# Antibody variants against a fungal BolA-like protein

The target is a fungal BolA-like protein: MLARLRPRSLRFYSTPSPPSGLSNNERALYQKLAKRFSPTALNVQDVSGGCGDFYAIVIASDEFKGLSKIKQHKLVNSALAEEIKSMHGLQLQTMLPGGK

The starting antibody Fv, with heavy (HC) and light (LC) chains each numbered sequentially: VH: QVQLVESGGGVVRPGRSLRLSCAASGFRFSIFGMNWVRQAPGKGLEWVAYISYDGSSKYYRDSVKGRFTISRDDSKNTLYLQMNSLRTEDTAVYYCARSVEAYNDGGHRYTTIDVWGLGTTVTVSS VL: DIVMTQSPLSLSVTPGEPASISCRSSQSLVNSNGVNLLDWYLQKPGHSPQLLIYLASKRLSGVPDRFSGSGSGTEYTLKISRVEAEDVGVYYCMQNLQLPYTFGQGTKLEIK

This is the structural model for those sequences.
């Protein structure tokens, strides 16, 4: 237990760099979420063949601690309020660091 | 590019079994719910089964419940349909199909089926 | 199960003329948020179905604006303002209010 309690603070001081190969729209979403939530894991993908109709986002953050899944999703939707206007849908998975 | 490709169809006698596979590519399979939909020769579309993204919920049309099992292996990006005790009325093209969450103007999320595979043909005849 | 009924089942249209396809459900498809849970699909000859319109009226990118969906409750309509040769195929409505999802019987659109 004690070894698994080692803090993940070594990643806290900087947000992850975006993966190479993101489209402009994917990169913009990624950067906005990275700044807002300081995630320990973040994936952003256009899942509509590049049309921007549907996106998939997986995000893990300490910002979600103590919140229901519904409230976690509301935080992400609020952060992306303008971007959501131009998409038809968002497949969203939120979790605590370590997959919860 | 998003793609779904079914395989495993064939010709079998009534009472036998087949397992269909659907290979997914171009998207993060592990966070999407998935469906099987079938179409008998010269007939319309008929929903068969659904599996949630994490596999915790599975639903079937009444006529296949107890005989068919939907499953997924996210490490292989593959959806399955195990079809046991096949009957002649199960003869159809079987499509794998992806569910997505769509927004309305009020920001609420609703499921739709957006991507369909190419289909694989199952023929059950004596 | 929610029964979906399409009419007509077959439609033959001169190119450039409008077409209209109706879909009626055995119960309301409006959910508690006032949203109409009805989708339209086209199956072109020899192909798998493709989504055209979701939530009764929302068109996907790449679907021409000559396609429009409308309706509420138990009655829904797909309209094509000017039919083109590429529009031939079988059109299906589908309700996704509740499982099992159910489709209309299909409407075959042909060119005269």
């Amino acid at each position: 237990m004690l070894a698994r309690l080692r803090p993940r603070s070594l990643r806290f001081y900087s947000t992850p760099s975006p993966p190479s190969g993101l489209s402009n729209n994917e990169r913009a979403l990624y950067q906005k979420l990275a700044k807002r939530f300081s995630p320990t894991a973040l994936n952003v993908q256009d899942v509509s063949g590049g049309c921007g109709d549907f996106y998939a986002i997986v995000i893990a953050s300490d910002e979600f601690k103590g919140l229901s899944k519904i409230k976690q999703h509301k935080l992400v939707n609020s952060a992306l309020a303008e971007e959501i206007k131009s998409m038809h849908g968002l497949q969203l998975q939120t979790m605590l660091p370590g997959g919860k | 590019q998003v793609q779904l490709v079914e395989s495993g169809g064939g010709v079998v006698r009534p009472g036998r079994s087949l397992r269909l596979s659907c290979a997914a590519s171009g998207f993060r399979f592990s966070i999407f719910g998935m469906n099987w939909v079938r179409q008998a020769p010269g007939k319309g579309l008929e929903w068969v089964a659904y599996i949630s993204y994490d596999g915790s919920s599975k639903y079937y049309r009444d006529s296949v419940k107890g005989r068919f099992t939907i499953s997924r292996d996210d490490s292989k990006n593959t959806l399955y349909l195990q079809m046991n005790s096949l009957r002649t009325e199960d003869t159809a093209v079987y499509y794998c199909a992806r569910s997505v969450e769509a927004y309305n103007d009020g920001g609420h999320r609703y499921t739709t089926i957006d991507v369909w595979g190419l289909g694989t043909t199952v023929t059950v005849s004596s | 199960d929610i029964v979906m009924t399409q009419s007509p089942l077959s439609l033959s249209v001169t190119p450039g003329e409008p077409a209209s396809i109706s879909c009626r459900s055995s119960q309301s498809l409006v959910n508690s948020n006032g949203v109409n849970l009805l989708d339209w699909y086209l199956q072109k000859p020899g192909h798998s179905p493709q989504l055209l319109i979701y939530l009764a009226s929302k068109r996907l990118s790449g679907v021409p604006d000559r396609f429009s969906g409308s309706g509420s409750g138990t009655e829904y309509t797909l309209k094509i303002s000017r039919v083109e040769a590429e529009d031939v195929g079988v059109y299906y409505c589908m309700q996704n209010l509740q499982l099992p999802y159910t489709f209309g019987q299909g409407t075959k659109l042909e060119i005269k």

All structures and binding effects described here are computed predictions, not measurements.

## 1. HC p.Phe32Trp

What does a larger aromatic ring do at this CDR-H1 position?

Prediction: HC p.Phe32Trp is expected to hurt, so the starting design remains the reference, the best design so far. HC Phe32 rests against target Val47, Ala56 and Gln91, whereas tryptophan cannot be placed reliably. The space may be too small for it.

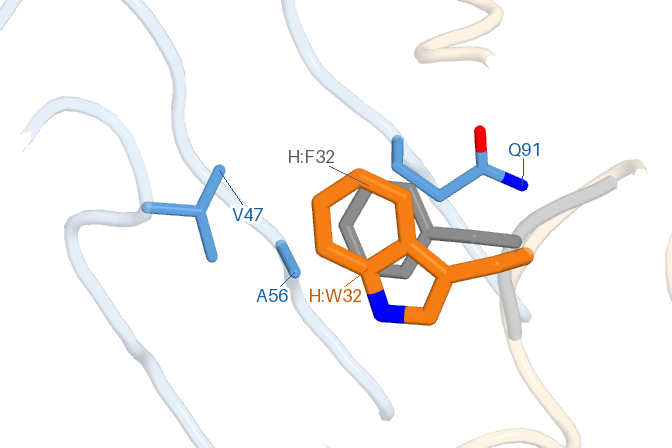
HC p.Phe32Trp, with the old side chain gray, the new one orange, and target Val47, Ala56 and Gln91 blue. Each close-up shows one of several predicted models, with close polar atoms joined by dashes; the text follows the consensus of the predictions, so the two can differ.

## 2. HC p.Arg28Ile

How does isoleucine compare with arginine in CDR-H1?

Prediction: HC p.Arg28Ile is predicted to boost binding and joins the reference. Arginine lies against target Val58, while isoleucine hydrogen-bonds through its backbone to target Gln45. Elsewhere, HC Tyr103 gains contact with target Asn77, and HC Asp114 with target Phe54. The compact, branched side chain may seat the loop better on the target's strands.

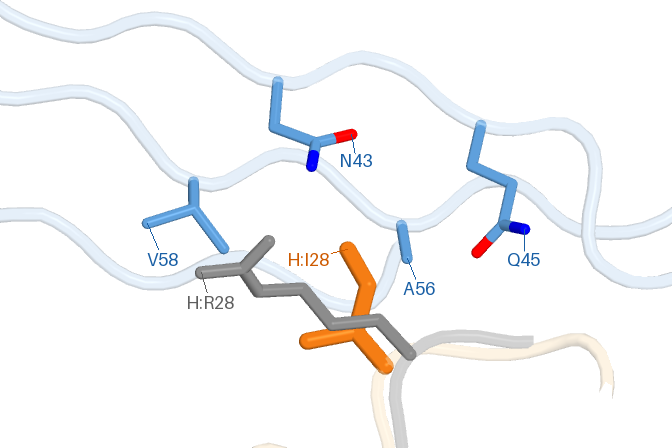
HC p.Arg28Ile beside target Asn43, Gln45, Ala56 and Val58.

## 3. HC p.Tyr103Pro

What follows when proline enters CDR-H3?

Prediction: HC p.Tyr103Pro is far inferior by the score and is dropped. Tyrosine leans on Asn77 and Ile84, both helical residues of the target; proline's placement is uncertain. Its ring restricts the backbone and removes an amide hydrogen, either of which could upset the loop.

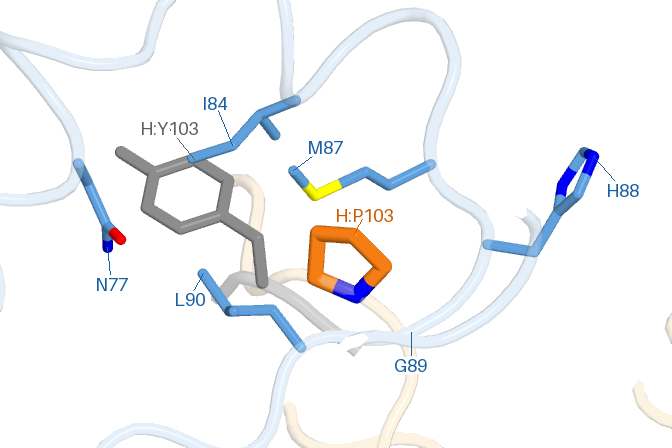
HC p.Tyr103Pro with target Asn77, Ile84 and Met87 through Leu90.

## 4. HC p.Phe27Ser

How does a small polar residue fare here in CDR-H1?

Prediction: The HC p.Phe27Ser mutant is predicted to bind more weakly, and the reference stands. Phenylalanine covers target Val47, while serine has no dependable modelled position. Lost hydrophobic packing is a likely cause.

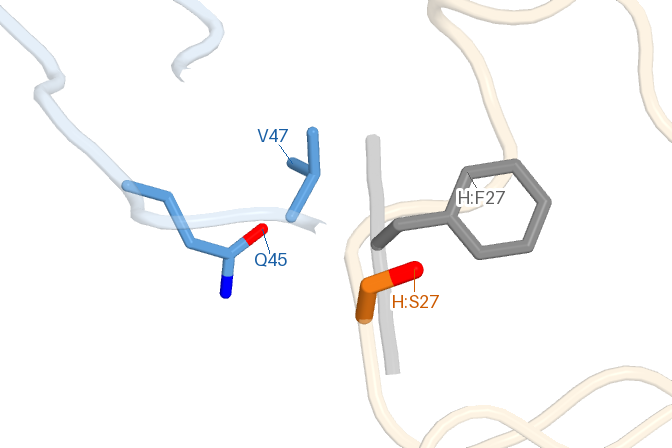
HC p.Phe27Ser near target Gln45 and Val47.

## 5. HC p.Tyr103Thr

What if threonine replaces this CDR-H3 tyrosine?

Prediction: HC p.Tyr103Thr is about level in silico, so tyrosine stays. Packing against target Asn77 and Ile84 gives way to a main-chain hydrogen bond with target His88. Set beside proline, this suggests that the backbone matters more here than the ring.

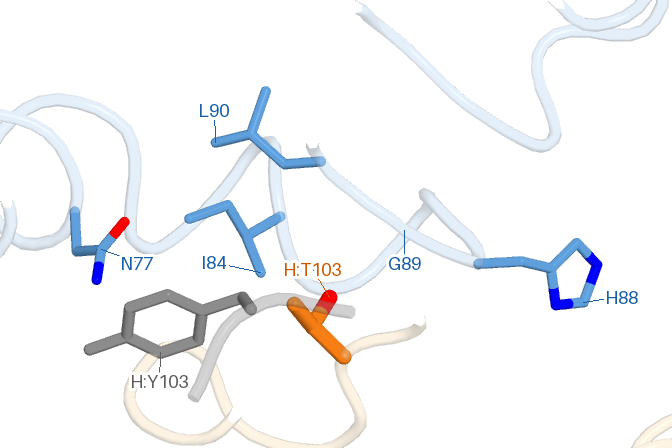
HC p.Tyr103Thr with target Asn77, Ile84, His88, Gly89 and Leu90.

## 6. HC p.Phe27Thr

How does branched threonine do in place of HC Phe27?

Prediction: HC p.Phe27Thr is predicted to diminish binding sharply and is discarded. The ring that meets target Val47 is gone, and threonine's position is unresolved. The contacts do not explain why it fares worse than serine.

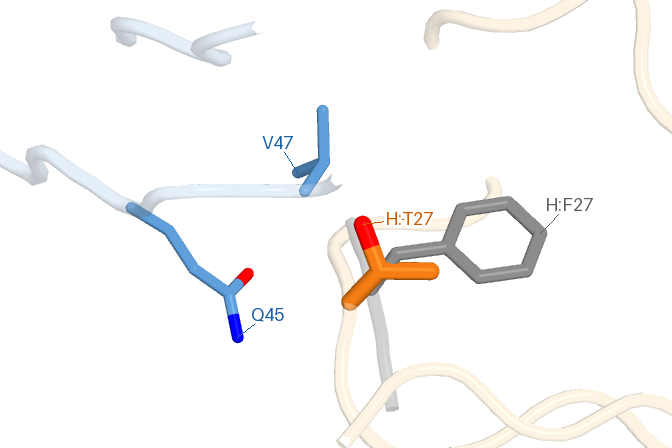
HC p.Phe27Thr near target Gln45 and Val47.

## 7. HC p.Gly106Asp

What happens when a CDR-H3 glycine becomes aspartate?

Prediction: The HC p.Gly106Asp mutant outperforms the reference in silico and replaces it. Neither residue touches the target consistently. However, HC Tyr103 trades packing against target Asn77 for Met87 and His88, and HC Ile28 reaches target Asn43. Aspartate may act indirectly, through loop shape or charge.

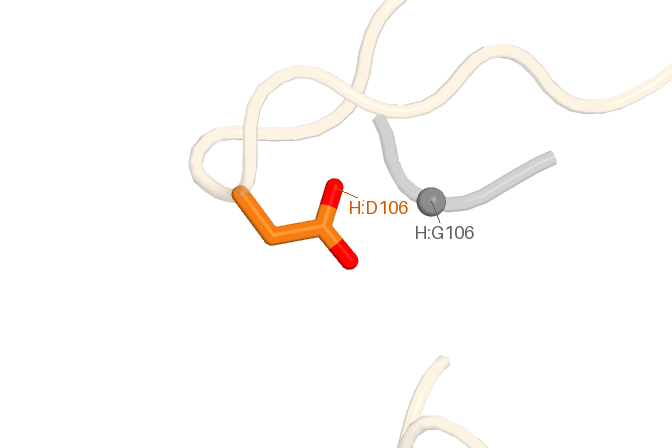
HC p.Gly106Asp, with the old binder laid onto the new pose and no target residue close enough to draw.

## 8. LC p.Ser61Lys

What does a long, positive side chain do in CDR-L2?

Prediction: LC p.Ser61Lys underperforms in silico and is not kept. Serine hydrogen-bonds to target Asp53. Lysine bonds to Asp53 through its own backbone, bonds to the backbones of target Gly52 and Ser86, and lies against Gly52, Asp53 and His88. Meanwhile HC Arg109 loses its hydrogen bond to target Asn77 and its packing with Leu90, which may outweigh the local gains.

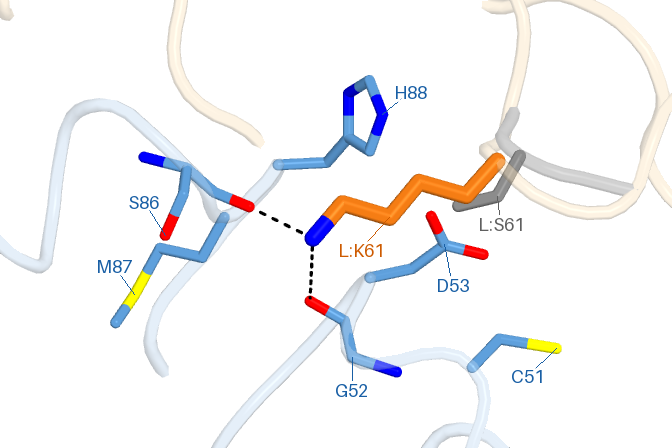
LC p.Ser61Lys among target Cys51 through Asp53 and Ser86 through His88.

## 9. HC p.Asn104Gly

What is the effect of removing this CDR-H3 side chain?

Prediction: With HC p.Asn104Gly, the antibody is predicted to bind more tightly and becomes the reference. Neither residue holds a lasting target contact, and packing is lost between HC Ile28 and target Val58, and between HC Tyr103 and target His88. The contacts do not explain the gain; glycine may ease a strained turn.

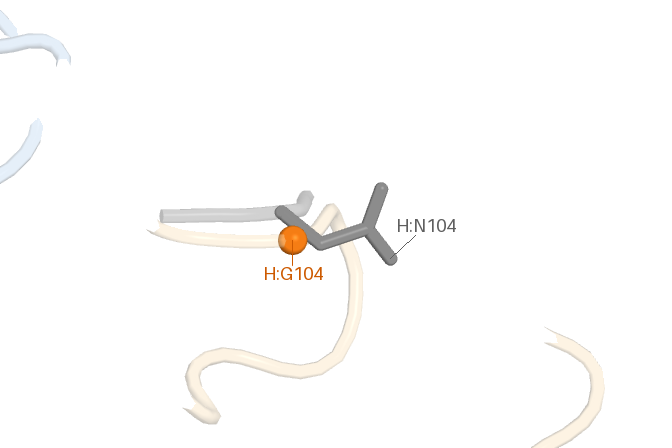
HC p.Asn104Gly, with no target residue near enough to show.

## 10. LC p.Ser61Tyr

How does an aromatic ring compare with the CDR-L2 serine?

Prediction: LC p.Ser61Tyr is inferior by the score, so serine stays. In place of serine's bond to target Asp53, tyrosine bonds to it through the main chain, bonds to the target's Ser86 backbone, and touches Gly52, Asp53, Ser86 and His88. LC Leu60 also meets Asp53. As with lysine, bulk seems unwelcome despite the added contacts.

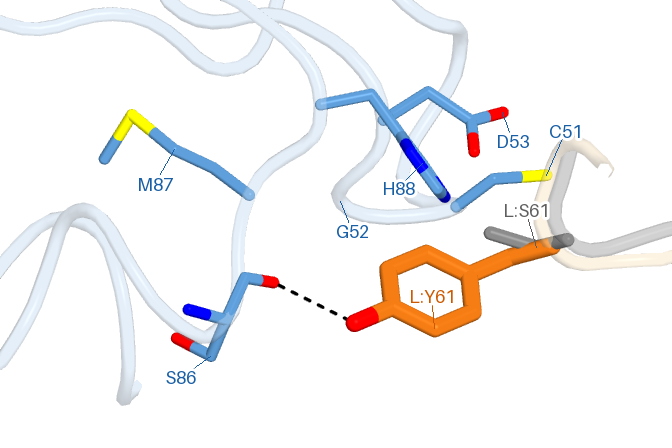
LC p.Ser61Tyr among target Cys51 through Asp53 and Ser86 through His88.

## 11. HC p.Phe27Gln

What about a longer polar residue in place of HC Phe27?

Prediction: Weaker binding is predicted for HC p.Phe27Gln, which is set aside. Glutamine only grazes target Gln45 and Val47, where phenylalanine sits against Val47. HC Ile28 also loses packing with target Gln45, and HC Phe32 with target Ala56, suggesting that the ring supports the surrounding loop.

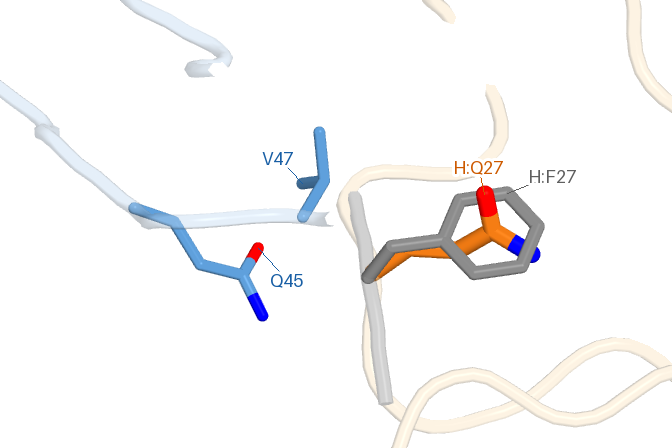
HC p.Phe27Gln near target Gln45 and Val47.

## 12. HC p.Asp114Asn

What happens when this CDR-H3 residue loses its charge?

Prediction: HC p.Asp114Asn leaves predicted binding about the same and is not adopted. Both similarly shaped residues rest on target Phe54, so the charge appears dispensable.

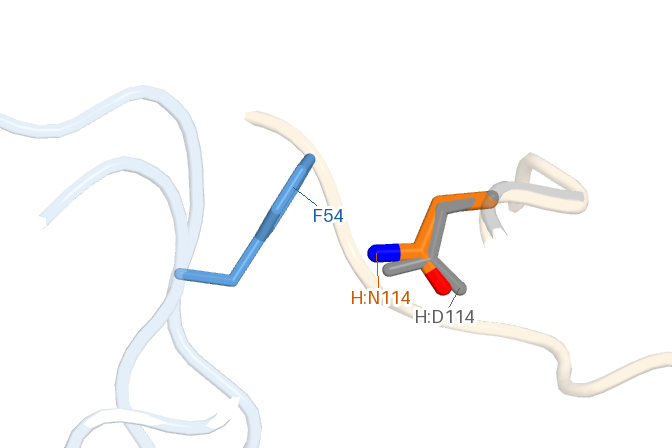
HC p.Asp114Asn beside target Phe54.

## 13. HC p.Tyr53Arg

How does arginine fare in CDR-H2?

Prediction: By the score, HC p.Tyr53Arg roughly ties with the reference, which is retained. Tyrosine only brushes target Gln93, whereas arginine hydrogen-bonds to it and to the backbone of target Leu92. The cost of stripping water from arginine may cancel those gains.

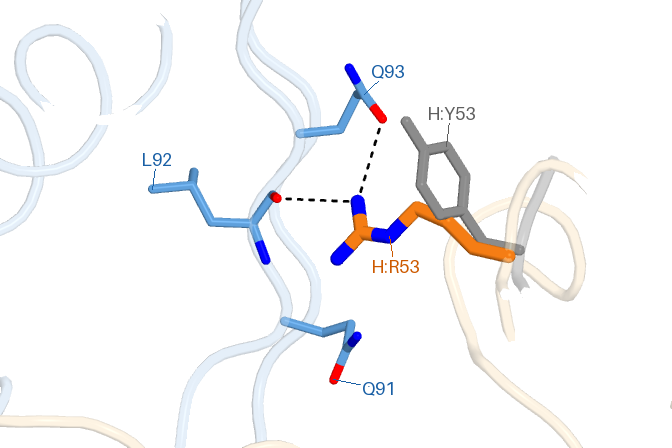
HC p.Tyr53Arg with target Gln91, Leu92 and Gln93.

## 14. HC p.Asp106Gly

What does restoring this glycine do, now that HC Gly104 is present?

Prediction: HC p.Asp106Gly is expected to hurt, so aspartate is kept. Again neither residue steadily contacts the target. Aspartate leads with either asparagine or glycine at HC position 104, consistent with an indirect benefit of its own.

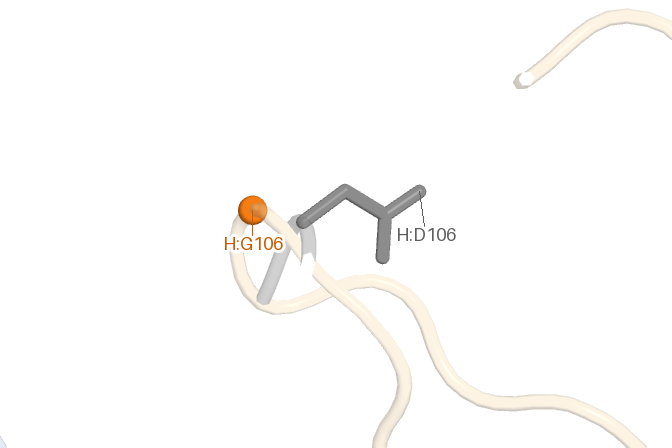
HC p.Asp106Gly, with no target residue within drawing range.

## 15. HC p.Tyr103Gln

How does glutamine compare with HC Tyr103?

Prediction: HC p.Tyr103Gln performs comparably in silico, and the reference is unchanged. Tyrosine hydrogen-bonds to target Asn77 and nestles against Ile84, Met87, Gly89 and Leu90. Of these, glutamine keeps only Ile84, and HC Arg109 loses its bond to target His73. Both residues, like threonine, pair backbone to backbone with target His88, which may be the interaction that counts.

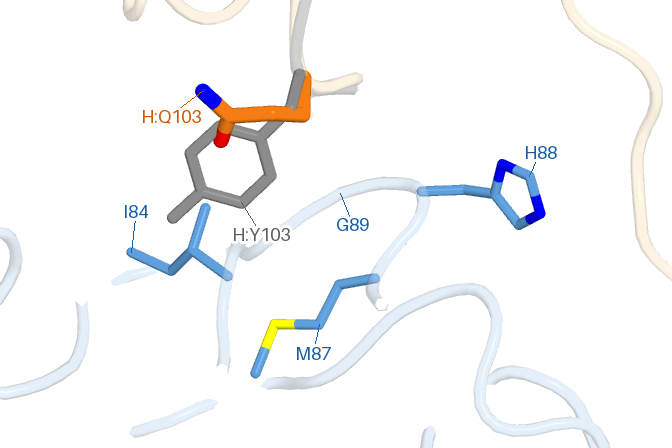
HC p.Tyr103Gln, with the old binder laid onto the new pose, near target Ile84, Met87, His88 and Gly89.

## 16. HC p.Asp114Tyr

What does an aromatic residue do next to target Phe54?

Prediction: HC p.Asp114Tyr is predicted to diminish binding and is left out. Tyrosine keeps aspartate's contact with target Phe54 and adds Ser48, but HC Ile28 loses packing with target Gln45, and HC Ile31 with target Ala56. Since asparagine is tolerated, the extra bulk may be displacing CDR-H1.

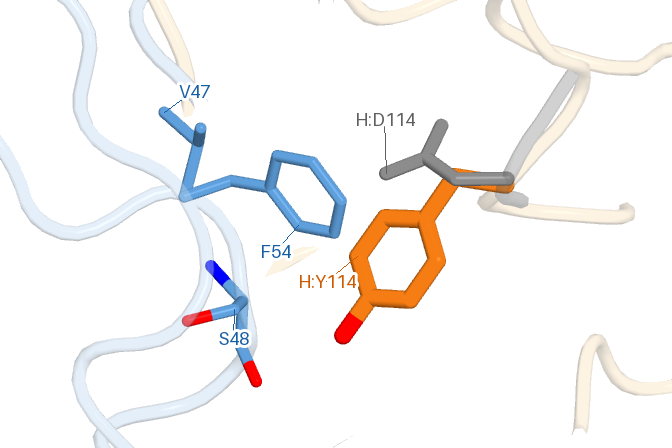
HC p.Asp114Tyr with target Val47, Ser48 and Phe54.

## The final design

The best design carries HC p.Arg28Ile, HC p.Asn104Gly and HC p.Gly106Asp. It far outperforms the start in silico, and its interface is modelled with moderate confidence.

Its sequence: VH: QVQLVESGGGVVRPGRSLRLSCAASGFIFSIFGMNWVRQAPGKGLEWVAYISYDGSSKYYRDSVKGRFTISRDDSKNTLYLQMNSLRTEDTAVYYCARSVEAYGDDGHRYTTIDVWGLGTTVTVSS VL: DIVMTQSPLSLSVTPGEPASISCRSSQSLVNSNGVNLLDWYLQKPGHSPQLLIYLASKRLSGVPDRFSGSGSGTEYTLKISRVEAEDVGVYYCMQNLQLPYTFGQGTKLEIK

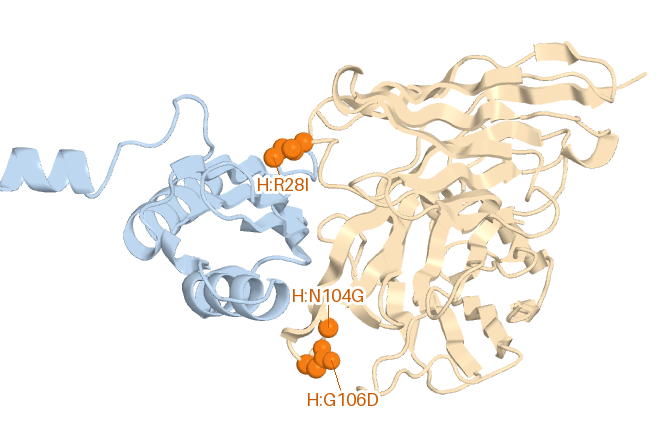
The final complex, with the target pale blue, the binder pale orange and side chains that differ from the start as orange spheres.

## What this target wants

The predictions favor a hydrophobic CDR-H1: phenylalanines at HC 27 and 32 against target Val47, HC Ile28 on target Gln45, and HC Ile31 across target Ala56, Val58, Gln91 and Gln93.

In CDR-H3, they favor main-chain pairing of HC Glu101 with target Leu90, and of HC 103 with target His88, where tyrosine, threonine or glutamine serves. HC Gly104 and HC Asp106 appear to help indirectly. In the final model, HC Arg109 hydrogen-bonds to target His73 and Asn77, while HC Val100, HC Asp114 and LC Leu60 surround target Phe54. LC Tyr54 engages target His88, and small LC Ser61 suits target Asp53.

The predictions disfavor polar replacements for HC Phe27, tryptophan at HC 32, proline at HC 103, glycine at HC 106, and bulky residues at HC 114 or LC 61, even when these add contacts.